The target is an antitoxin, with this sequence: MSSNLPLAVDIADTVARAKEKHSPVDVHAKAKELHEAYPDADATHSDIAEVLLDETKDAGVQEGDGRPGRK

The starting antibody Fv, with heavy (H:) and light (L:) chains numbered sequentially and prefixed to distinguish them from the target, is: VH: QVQLVQSGGEVKKPGASVKVSCKASGYSVTSLAISWVRQAPGQGLEWMGWISAFISQTKYAQKVQGRVSMTIDTHTSTANMELRSLRSDDTAVYYCAKFYLVAVDGTLKQIINVWGQGTTVTVSS VL: DVVMTQSPLSLPVTLGQPASISCRSSQSLVDSQGKALLSWFQQRPGQSPRRLIYKGSDRSSGVPDRFSGSGSGTDFTLKISRVEAEDVGVYYCMQSLQEPATFGGGTKVEIK

Structure prediction before any mutation:
């Protein structure tokens, strides 16, 4: 069984909620949070950040800590 | 932006095997997720299966289960699909398509966002 | 498997006029929150498919706003508000809520 399945669900939920609320996702901070929340998952912090970034980009969700960016 | 570049077209005899490769460039290379779709001449699109490196899962359409293998090499960012025991009705253009996962009622579902250029496989006696 | 039925199979249109393509599924394509797992792809002659719409109504980046997706449940529609010559091709719907993912049979859009 995949050890990353619950983590993958949480990643997808995170992006979906951010899109609904039009709020940005701080990809690196969120990746650290998720990595710590799933210590038994076979995924590094970098793996989680890569998946978060991929999903936020296609969903049109902004990356950031909620502060307006210039680009 | 992710781009998918597929291997060149192939002509095969019935009973042979074919391997089609699909190389991803851009970001998201270590967590690659690829769906394979084929299109017979003059026909519509038929899903064959998908593979996700991140969740280490592979799923095959029942019609090709037992004859197909899908792999990803994360170091080269390359997905491969091998179809064995070829028949004439396997003649088609084979597409790789990058997908990402969304959560729907607590389960994961694919959304395709980028397609490769296609690889023509012709199976003739 | 979820059966996806597109209509019409062939759609001759006059340049500048609207076009509407229907996709009906044998099972609901929305979740309990109303989120649809229905995508629309355009395949121009001799080309690979290109995503136009995902999640029922979300337009992909770089897709002109004359394309719109709507619908819910089992009935979905792709509309082109004013058809241009570049819109010639075959349009496919795809559901990915139930495995296996399945495509509609396609709708060929032609300029008459």
């Amino acid at each position: 069984m995949s050890s990353n399945l619950p983590l993958a669900v949480d990643i997808a939920d995170t992006v979906a909620r951010a899109k609904e609320k039009h709020s940005p996702v701080d990809v690196h901070a969120k990746a650290k949070e998720l990595h710590e929340a799933y210590p038994d998952a076979d995924a590094t912090h970098s793996d989680i950040a890569e998946v978060l970034l991929d999903e936020t980009k296609d969903a049109g969700v902004q990356e950031g800590d909620g502060r307006p960016g210039r680009k | 932006q992710v781009q998918l570049v597929q291997s060149g077209g192939e002509v095969k005899k019935p009973g042979a095997s074919v391997k089609v490769s699909c190389k991803a460039s851009g970001y998201s290379v270590t967590s690659l997720a690829i769906s394979w779709v084929r299109q017979a001449p003059g026909q519509g699109l038929e899903w064959m299966g998908w593979i996700s490196a991140f969740i280490s899962q592979t799923k095959y359409a029942q019609k090709v289960q037992g004859r197909v293998s899908m792999t990803i090499d994360t170091h080269t960012s390359t997905a491969n699909m091998e179809l064995r025991s070829l028949r004439s009705d396997d003649t088609a253009v084979y597409y790789c398509a990058k997908f990402y996962l969304v959560a729907v009622d607590g389960t994961l579902k694919q959304i395709i966002n980028v397609w490769g250029q296609g690889t023509t496989v012709t199976v003739s006696s | 498997d979820v059966v996806m039925t597109q209509s019409p199979l062939s759609l001759p249109v006059t340049l500048g006029q609207p076009a509407s393509i229907s996709c009906r599924s044998s099972q609901s394509l929305v979740d309990s929150q109303g989120k649809a797992l229905l995508s629309w792809f355009q395949q121009r002659p001799g080309q690979s498919p290109r995503r136009l719409i995902y999640k029922g109504s979300d337009r992909s980046s770089g897709v002109p706003d004359r394309f719109s997706g709507s619908g819910s449940g089992t009935d979905f529609t792709l509309k082109i508000s004013r058809v241009e010559a570049e819109d010639v091709g075959v349009y496919y719907c795809m559901q990915s809520l139930q495995e296996p993912a399945t495509f509609g049979g396609g709708t060929k859009v032609e300029i008459k």

All structures and binding outcomes here are computed predictions, not measurements.

What do H:I55V and H:L101W do to binding? They are predicted to enhance it, and this design becomes the incumbent. In CDR-H2, the smaller valine keeps isoleucine's contact with L5 but gives up N4 and a backbone hydrogen bond to S2. The tryptophan in CDR-H3 only grazes A12 and E55, as leucine did. Elsewhere, H:Y27 and H:S28 gain hydrogen bonds to D58 and D54 while salt bridges to those aspartates disappear, so neither substitution clearly explains the gain.

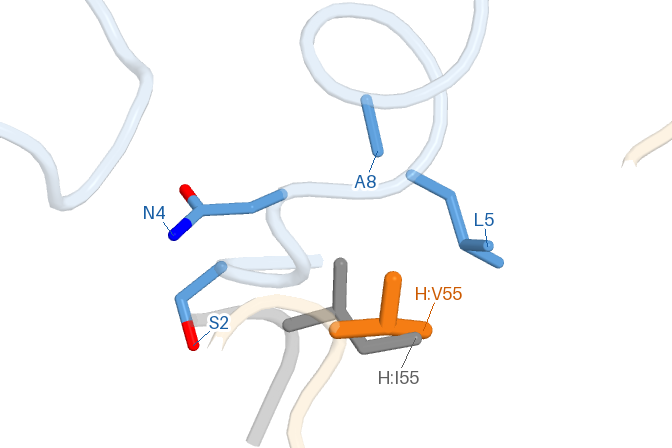
H:I55V beside S2, N4, L5 and A8, with the old side chain gray, the new one orange and target residues blue. Dashes in these pictures mark polar contacts in a single prediction; a bond that most other predictions lack is treated as absent in the text.

Might a design with H:V55L and L:S60A bind more poorly? No, predicted binding is similar, and the incumbent stays. Leucine rests against L5 just as valine does, and position L:60 in CDR-L2 has no lasting target contact either way.

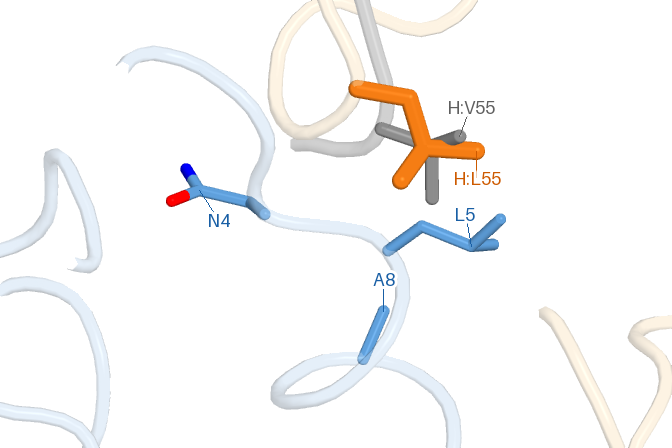
H:V55L with target residues N4, L5 and A8.

Does binding rise after H:S31I and H:V55K? No, it is predicted to fall sharply, with no reliable pose. In the incumbent, H:S31 of CDR-H1 touches V51 and hydrogen-bonds to D54, a bond isoleucine's side chain cannot make. Lysine would also put a charge beside the hydrophobic L5. Either could be responsible.

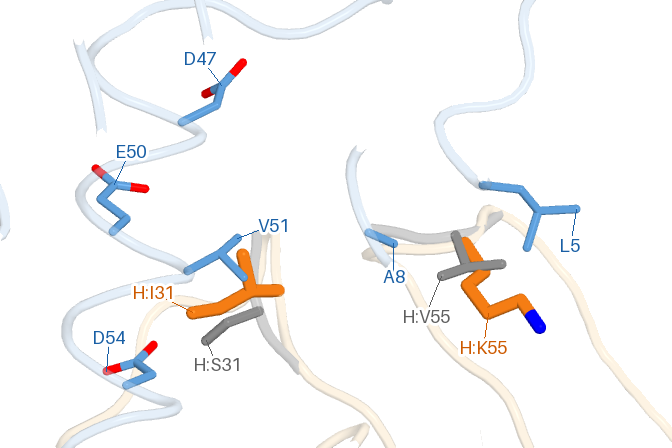
H:S31I and H:V55K laid onto the incumbent's pose, near L5, A8, V51 and D54.

Do H:S28R and H:V55L leave the target more firmly bound? No, the predicted hold is about as firm, and neither is kept. Arginine in CDR-H1 forms a salt bridge with E50 but loses serine's hydrogen bonds to D54, plausibly an even trade. Leucine reaches N4 as well as L5.

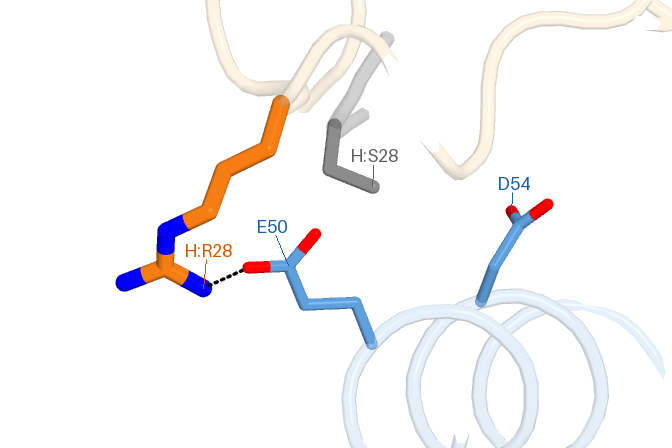
H:S28R with target residues E50 and D54.

How would H:F54A and H:V55I change engagement with the target? They greatly weaken it in the prediction, leaving the pose uncertain. The H:F54 ring in CDR-H2 lies against N4, L7, A8, I11, A43 and V51, a mostly hydrophobic patch that alanine is too small to cover. Since the starting design already binds in the model with H:I55, the missing ring is the likelier cause.

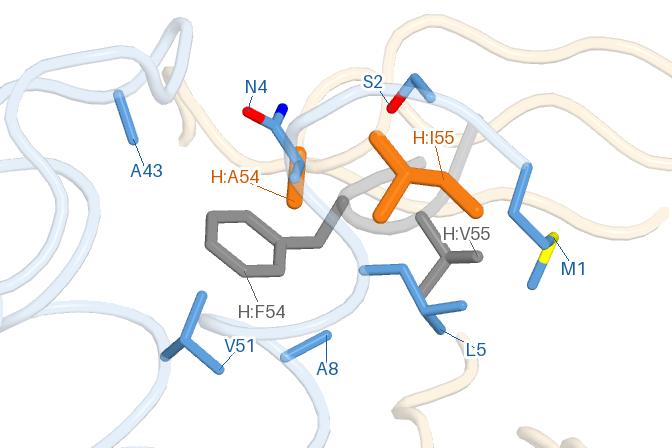
H:F54A and H:V55I near N4, L5, A8, A43 and V51.

Does a design with H:V55N and H:G106A bind more tightly than the incumbent? No, predicted binding is far weaker, with no dependable pose. Asparagine offers L5 a polar amide in place of valine's hydrocarbon, which may be a poor match, as lysine may have been. But H:G106, which skims V9, could also supply flexibility that CDR-H3 needs.

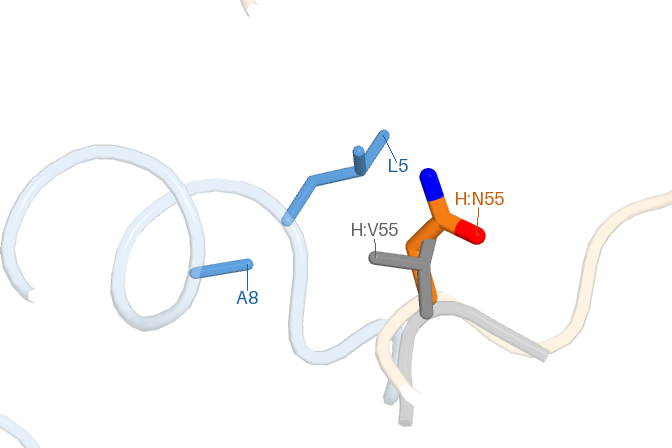
H:V55N laid onto the incumbent's pose, beside L5 and A8.

What happens to binding with H:Y27K and H:L108S? The prediction is that it suffers, and the pose shifts. Tyrosine in CDR-H1 lies against D54 and D58 and hydrogen-bonds to the latter, whereas lysine finds no stable partner despite those acids. In CDR-H3, serine touches L5 instead of leucine's A8 and V9. A restored salt bridge from H:K98 to D54 apparently cannot offset the losses.

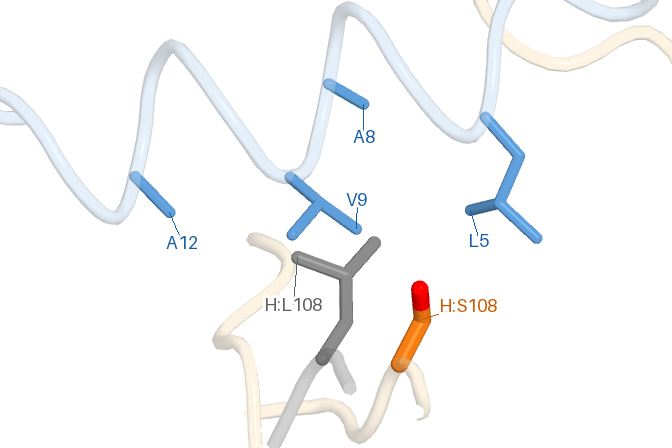
H:L108S with target residues L5, A8, V9 and A12.

Should we expect poorer binding from H:G26D and H:Y100K? Yes, it is predicted to be poorer, and the pose is unresolved. The backbone of H:G26 hydrogen-bonds to K57 in the incumbent, and H:Y100 in CDR-H3 covers D58 and A59. Both new charges look complementary on paper, but glycine's backbone freedom or tyrosine's flat surface may matter more.

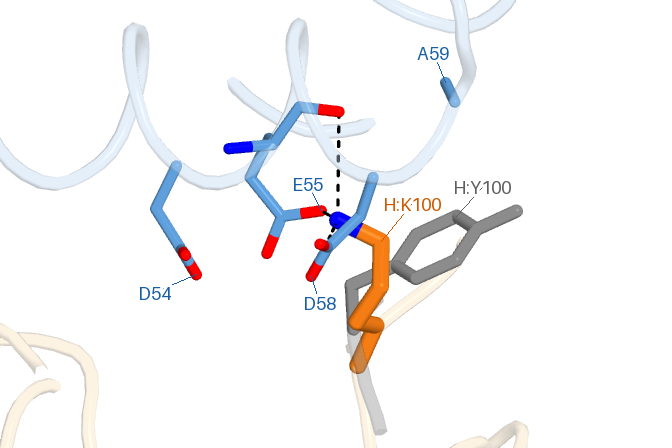
H:Y100K with target residues D54, E55, D58 and A59.

Does binding go up with H:S31F and H:Q57E? Yes, it rises in the prediction, and this is the new incumbent. Phenylalanine gives up serine's hydrogen bond to D54 and settles against I11, A43, D47, I48 and V51. The pose shifts, bringing H:S28 to D47 and H:T30 to A43. In CDR-H2, glutamate loses glutamine's faint touch on L5. Burying the ring in a largely hydrophobic patch is the more plausible source of the gain, though it is not tested alone.

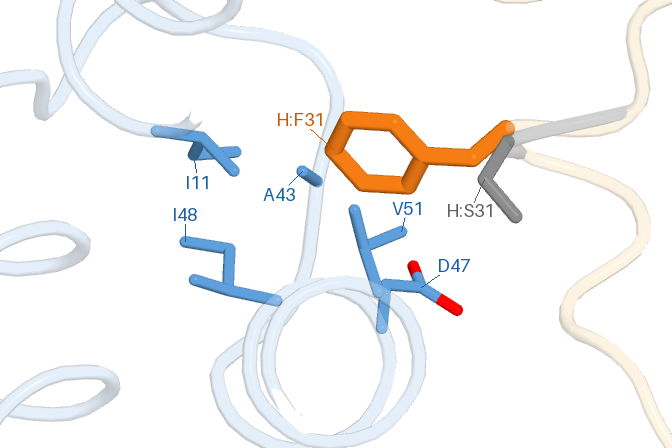
H:S31F among I11, A43, D47, I48 and V51, with the old binder laid onto the new pose.

Is the target held more firmly after H:V55L and H:T107Q? Yes, the predicted hold is firmer, and both substitutions carry forward. Valine now only brushes L5 and A8, while the longer leucine sits against N4 and L5. Position H:107 in CDR-H3 makes no lasting contact before or after. Leucine brought no gain in earlier pairings, so it may suit the shifted pose, or glutamine may help indirectly.

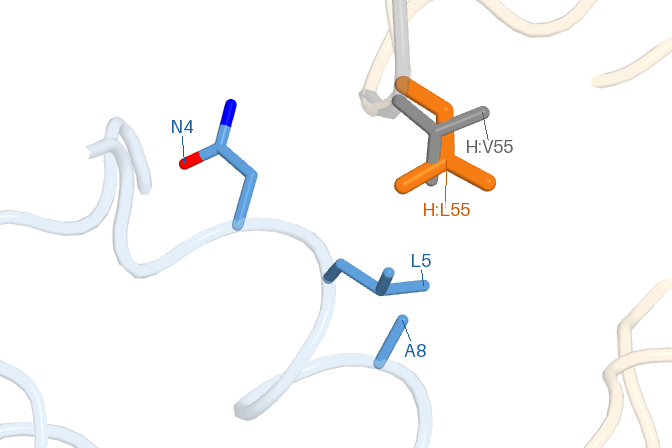
H:V55L alongside N4, L5 and A8.

What is the effect of H:F31S and L:G56L on engagement? Predicted engagement is much weaker. Serine keeps only V51 from the patch the ring covered, and H:T30 loses A43. H:F54 moves onto I11 and V51, evidently without making up the difference. Position L:56 in CDR-L2 stays off the target, though replacing a glycine could disturb its loop.

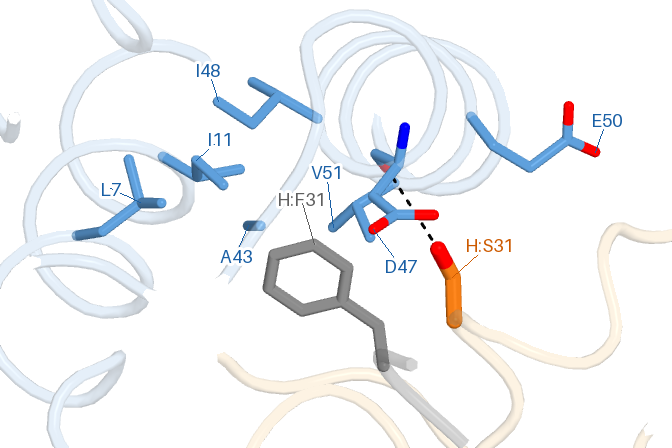
H:F31S with target residues I11, A43, D47, I48 and V51.

Does pairing H:F31S with L:E99S give tighter binding than the incumbent? No, binding is predicted to be far weaker. The pose shifts and serine regains its hydrogen bond to D54, but the ring's broad contact is gone. Position L:99 in CDR-L3 has no persistent contact in either form, so the loss shared with the previous design points toward H:F31.

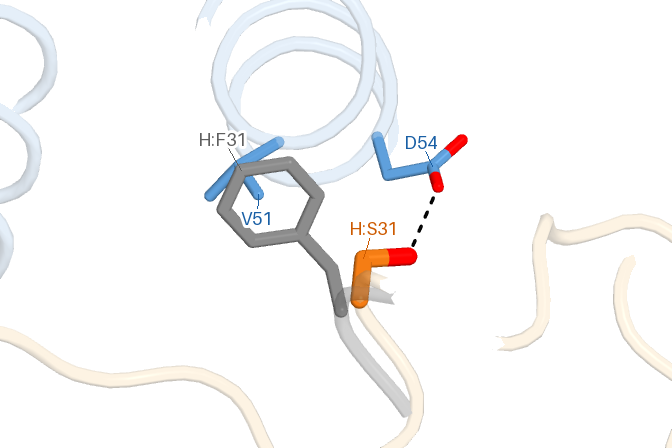
H:F31S beside V51 and D54, with the old binder laid onto the new pose.

What do H:Y27F and H:N113R do to binding? They leave it essentially unchanged in the prediction, so the incumbent stands. Phenylalanine retains tyrosine's contact with D54 but not V51. In CDR-H3, asparagine simply touches D58, whereas arginine adds salt bridges to D54 and D58 and a hydrogen bond to the D54 backbone. These may barely repay the cost of displacing water from the charges, or may be offset by the loss at H:27.

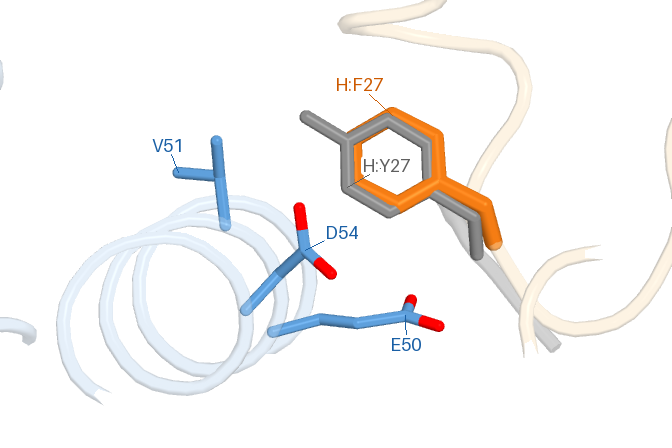
H:Y27F with target residues E50, V51 and D54.

Might H:F31S with H:A53R bind more poorly? No, predicted binding is similar, and the incumbent remains. Serine again trades the ring's contacts for V51 and D54, but in this shifted pose H:G26 hydrogen-bonds to K57 and H:Y27 to D58. Arginine in CDR-H2 makes no stable target contact, nor did alanine. It may indirectly favor this alternative arrangement, so the value of H:F31 seems to depend on its surroundings.

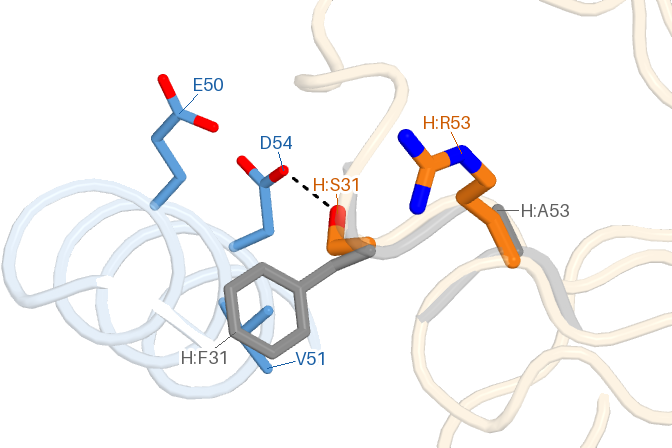
H:F31S and H:A53R near E50, V51 and D54, with the old binder laid onto the new pose.

Does binding rise after H:S56G and L:L38I? No, the prediction stays flat, and both are dropped. Neither position, in CDR-H2 and CDR-L1 respectively, holds a contact with the target, and H:L55 slips off N4 at no evident cost.

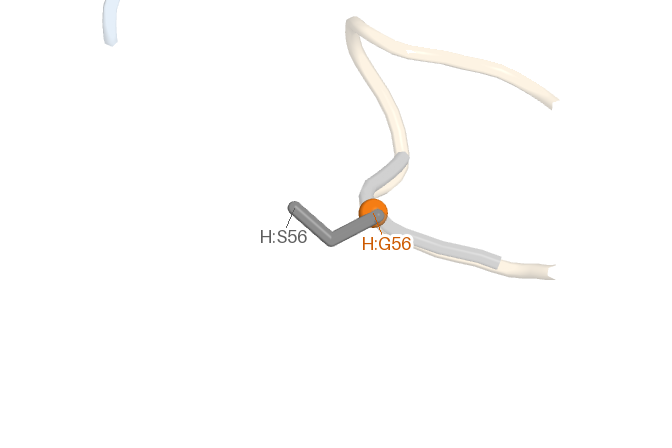
H:S56G, with no target residue close enough to be drawn.

Do H:N113K and L:K35N secure the target more firmly? No, the modelled hold is about equal, so the incumbent is retained. Lysine keeps asparagine's contact with D58 and adds a salt bridge to D54, while the CDR-L1 substitution removes a glancing contact with E20. As with arginine, extra charge at H:113 yields no net gain.

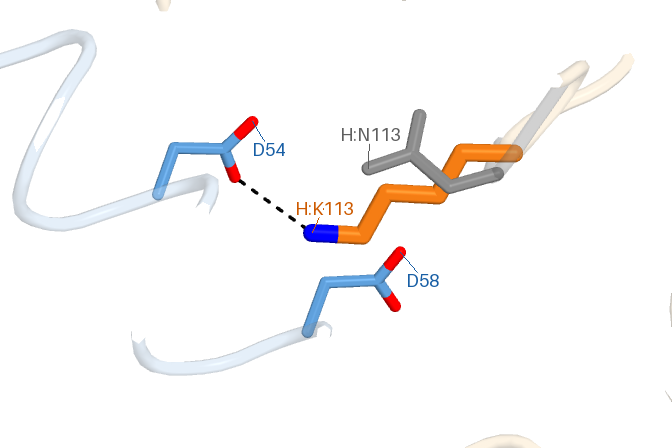
H:N113K with target residues D54 and D58.

How would H:T30F and H:N113R change engagement? They weaken it greatly in the prediction. Threonine in CDR-H1 fits against A43 and hydrogen-bonds to D47, while phenylalanine only leans on D47, and H:F54 loses A43 too. Arginine forms the same salt bridges as in its earlier, neutral pairing, which implicates the bulky ring at H:30.

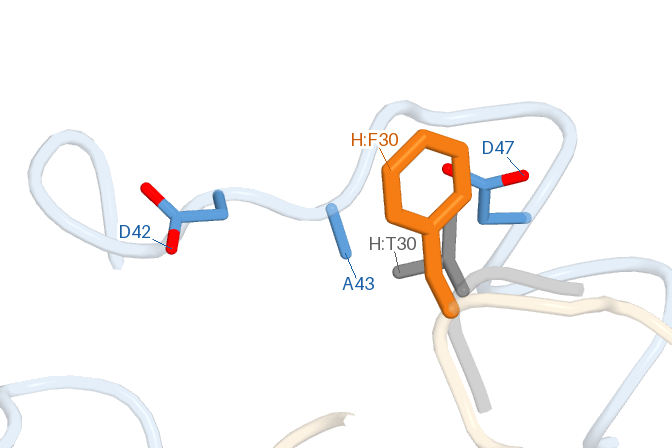
H:T30F with target residues D42, A43 and D47.

The best design carries H:S31F, H:I55L, H:Q57E, H:L101W and H:T107Q. It is predicted to bind far better than the start, with moderate confidence in the modelled interface.

Its sequence is: VH: QVQLVQSGGEVKKPGASVKVSCKASGYSVTFLAISWVRQAPGQGLEWMGWISAFLSETKYAQKVQGRVSMTIDTHTSTANMELRSLRSDDTAVYYCAKFYWVAVDGQLKQIINVWGQGTTVTVSS VL: DVVMTQSPLSLPVTLGQPASISCRSSQSLVDSQGKALLSWFQQRPGQSPRRLIYKGSDRSSGVPDRFSGSGSGTDFTLKISRVEAEDVGVYYCMQSLQEPATFGGGTKVEIK

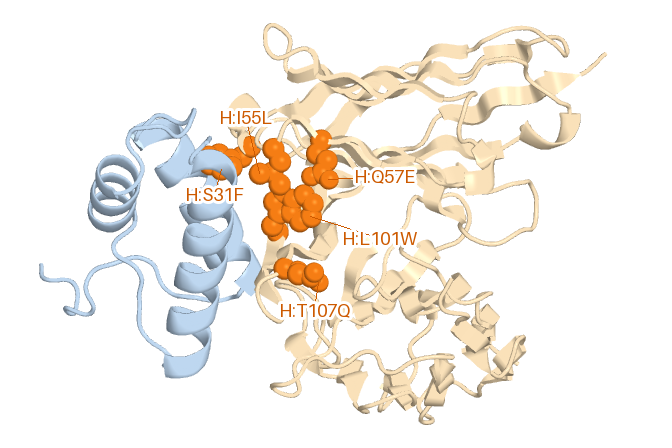
The final complex, with the target pale blue, the binder pale orange and side chains that differ from the start as orange spheres.

The predictions favor covering the hydrophobic surface of this target's helices, mainly with the heavy chain. That means phenylalanine at H:54 against L7, A8 and A43, and usually another at H:31 against I11, I48 and V51. Aliphatic side chains suit H:55 beside L5 and H:108 beside V9.

Along the acidic stretch from D47 to D58, they favor a small hydrogen-bonding residue at H:30 and aromatic rings at H:27 and H:100, with H:K98 and L:R51 pairing with D54 and D58. Additional positive charge at H:28 or H:113 brings no predicted net benefit. The changes to avoid, each seen only alongside another substitution, are shrinking H:F54, enlarging H:T30, putting polar side chains at H:55 or H:108, and swapping either tyrosine for lysine.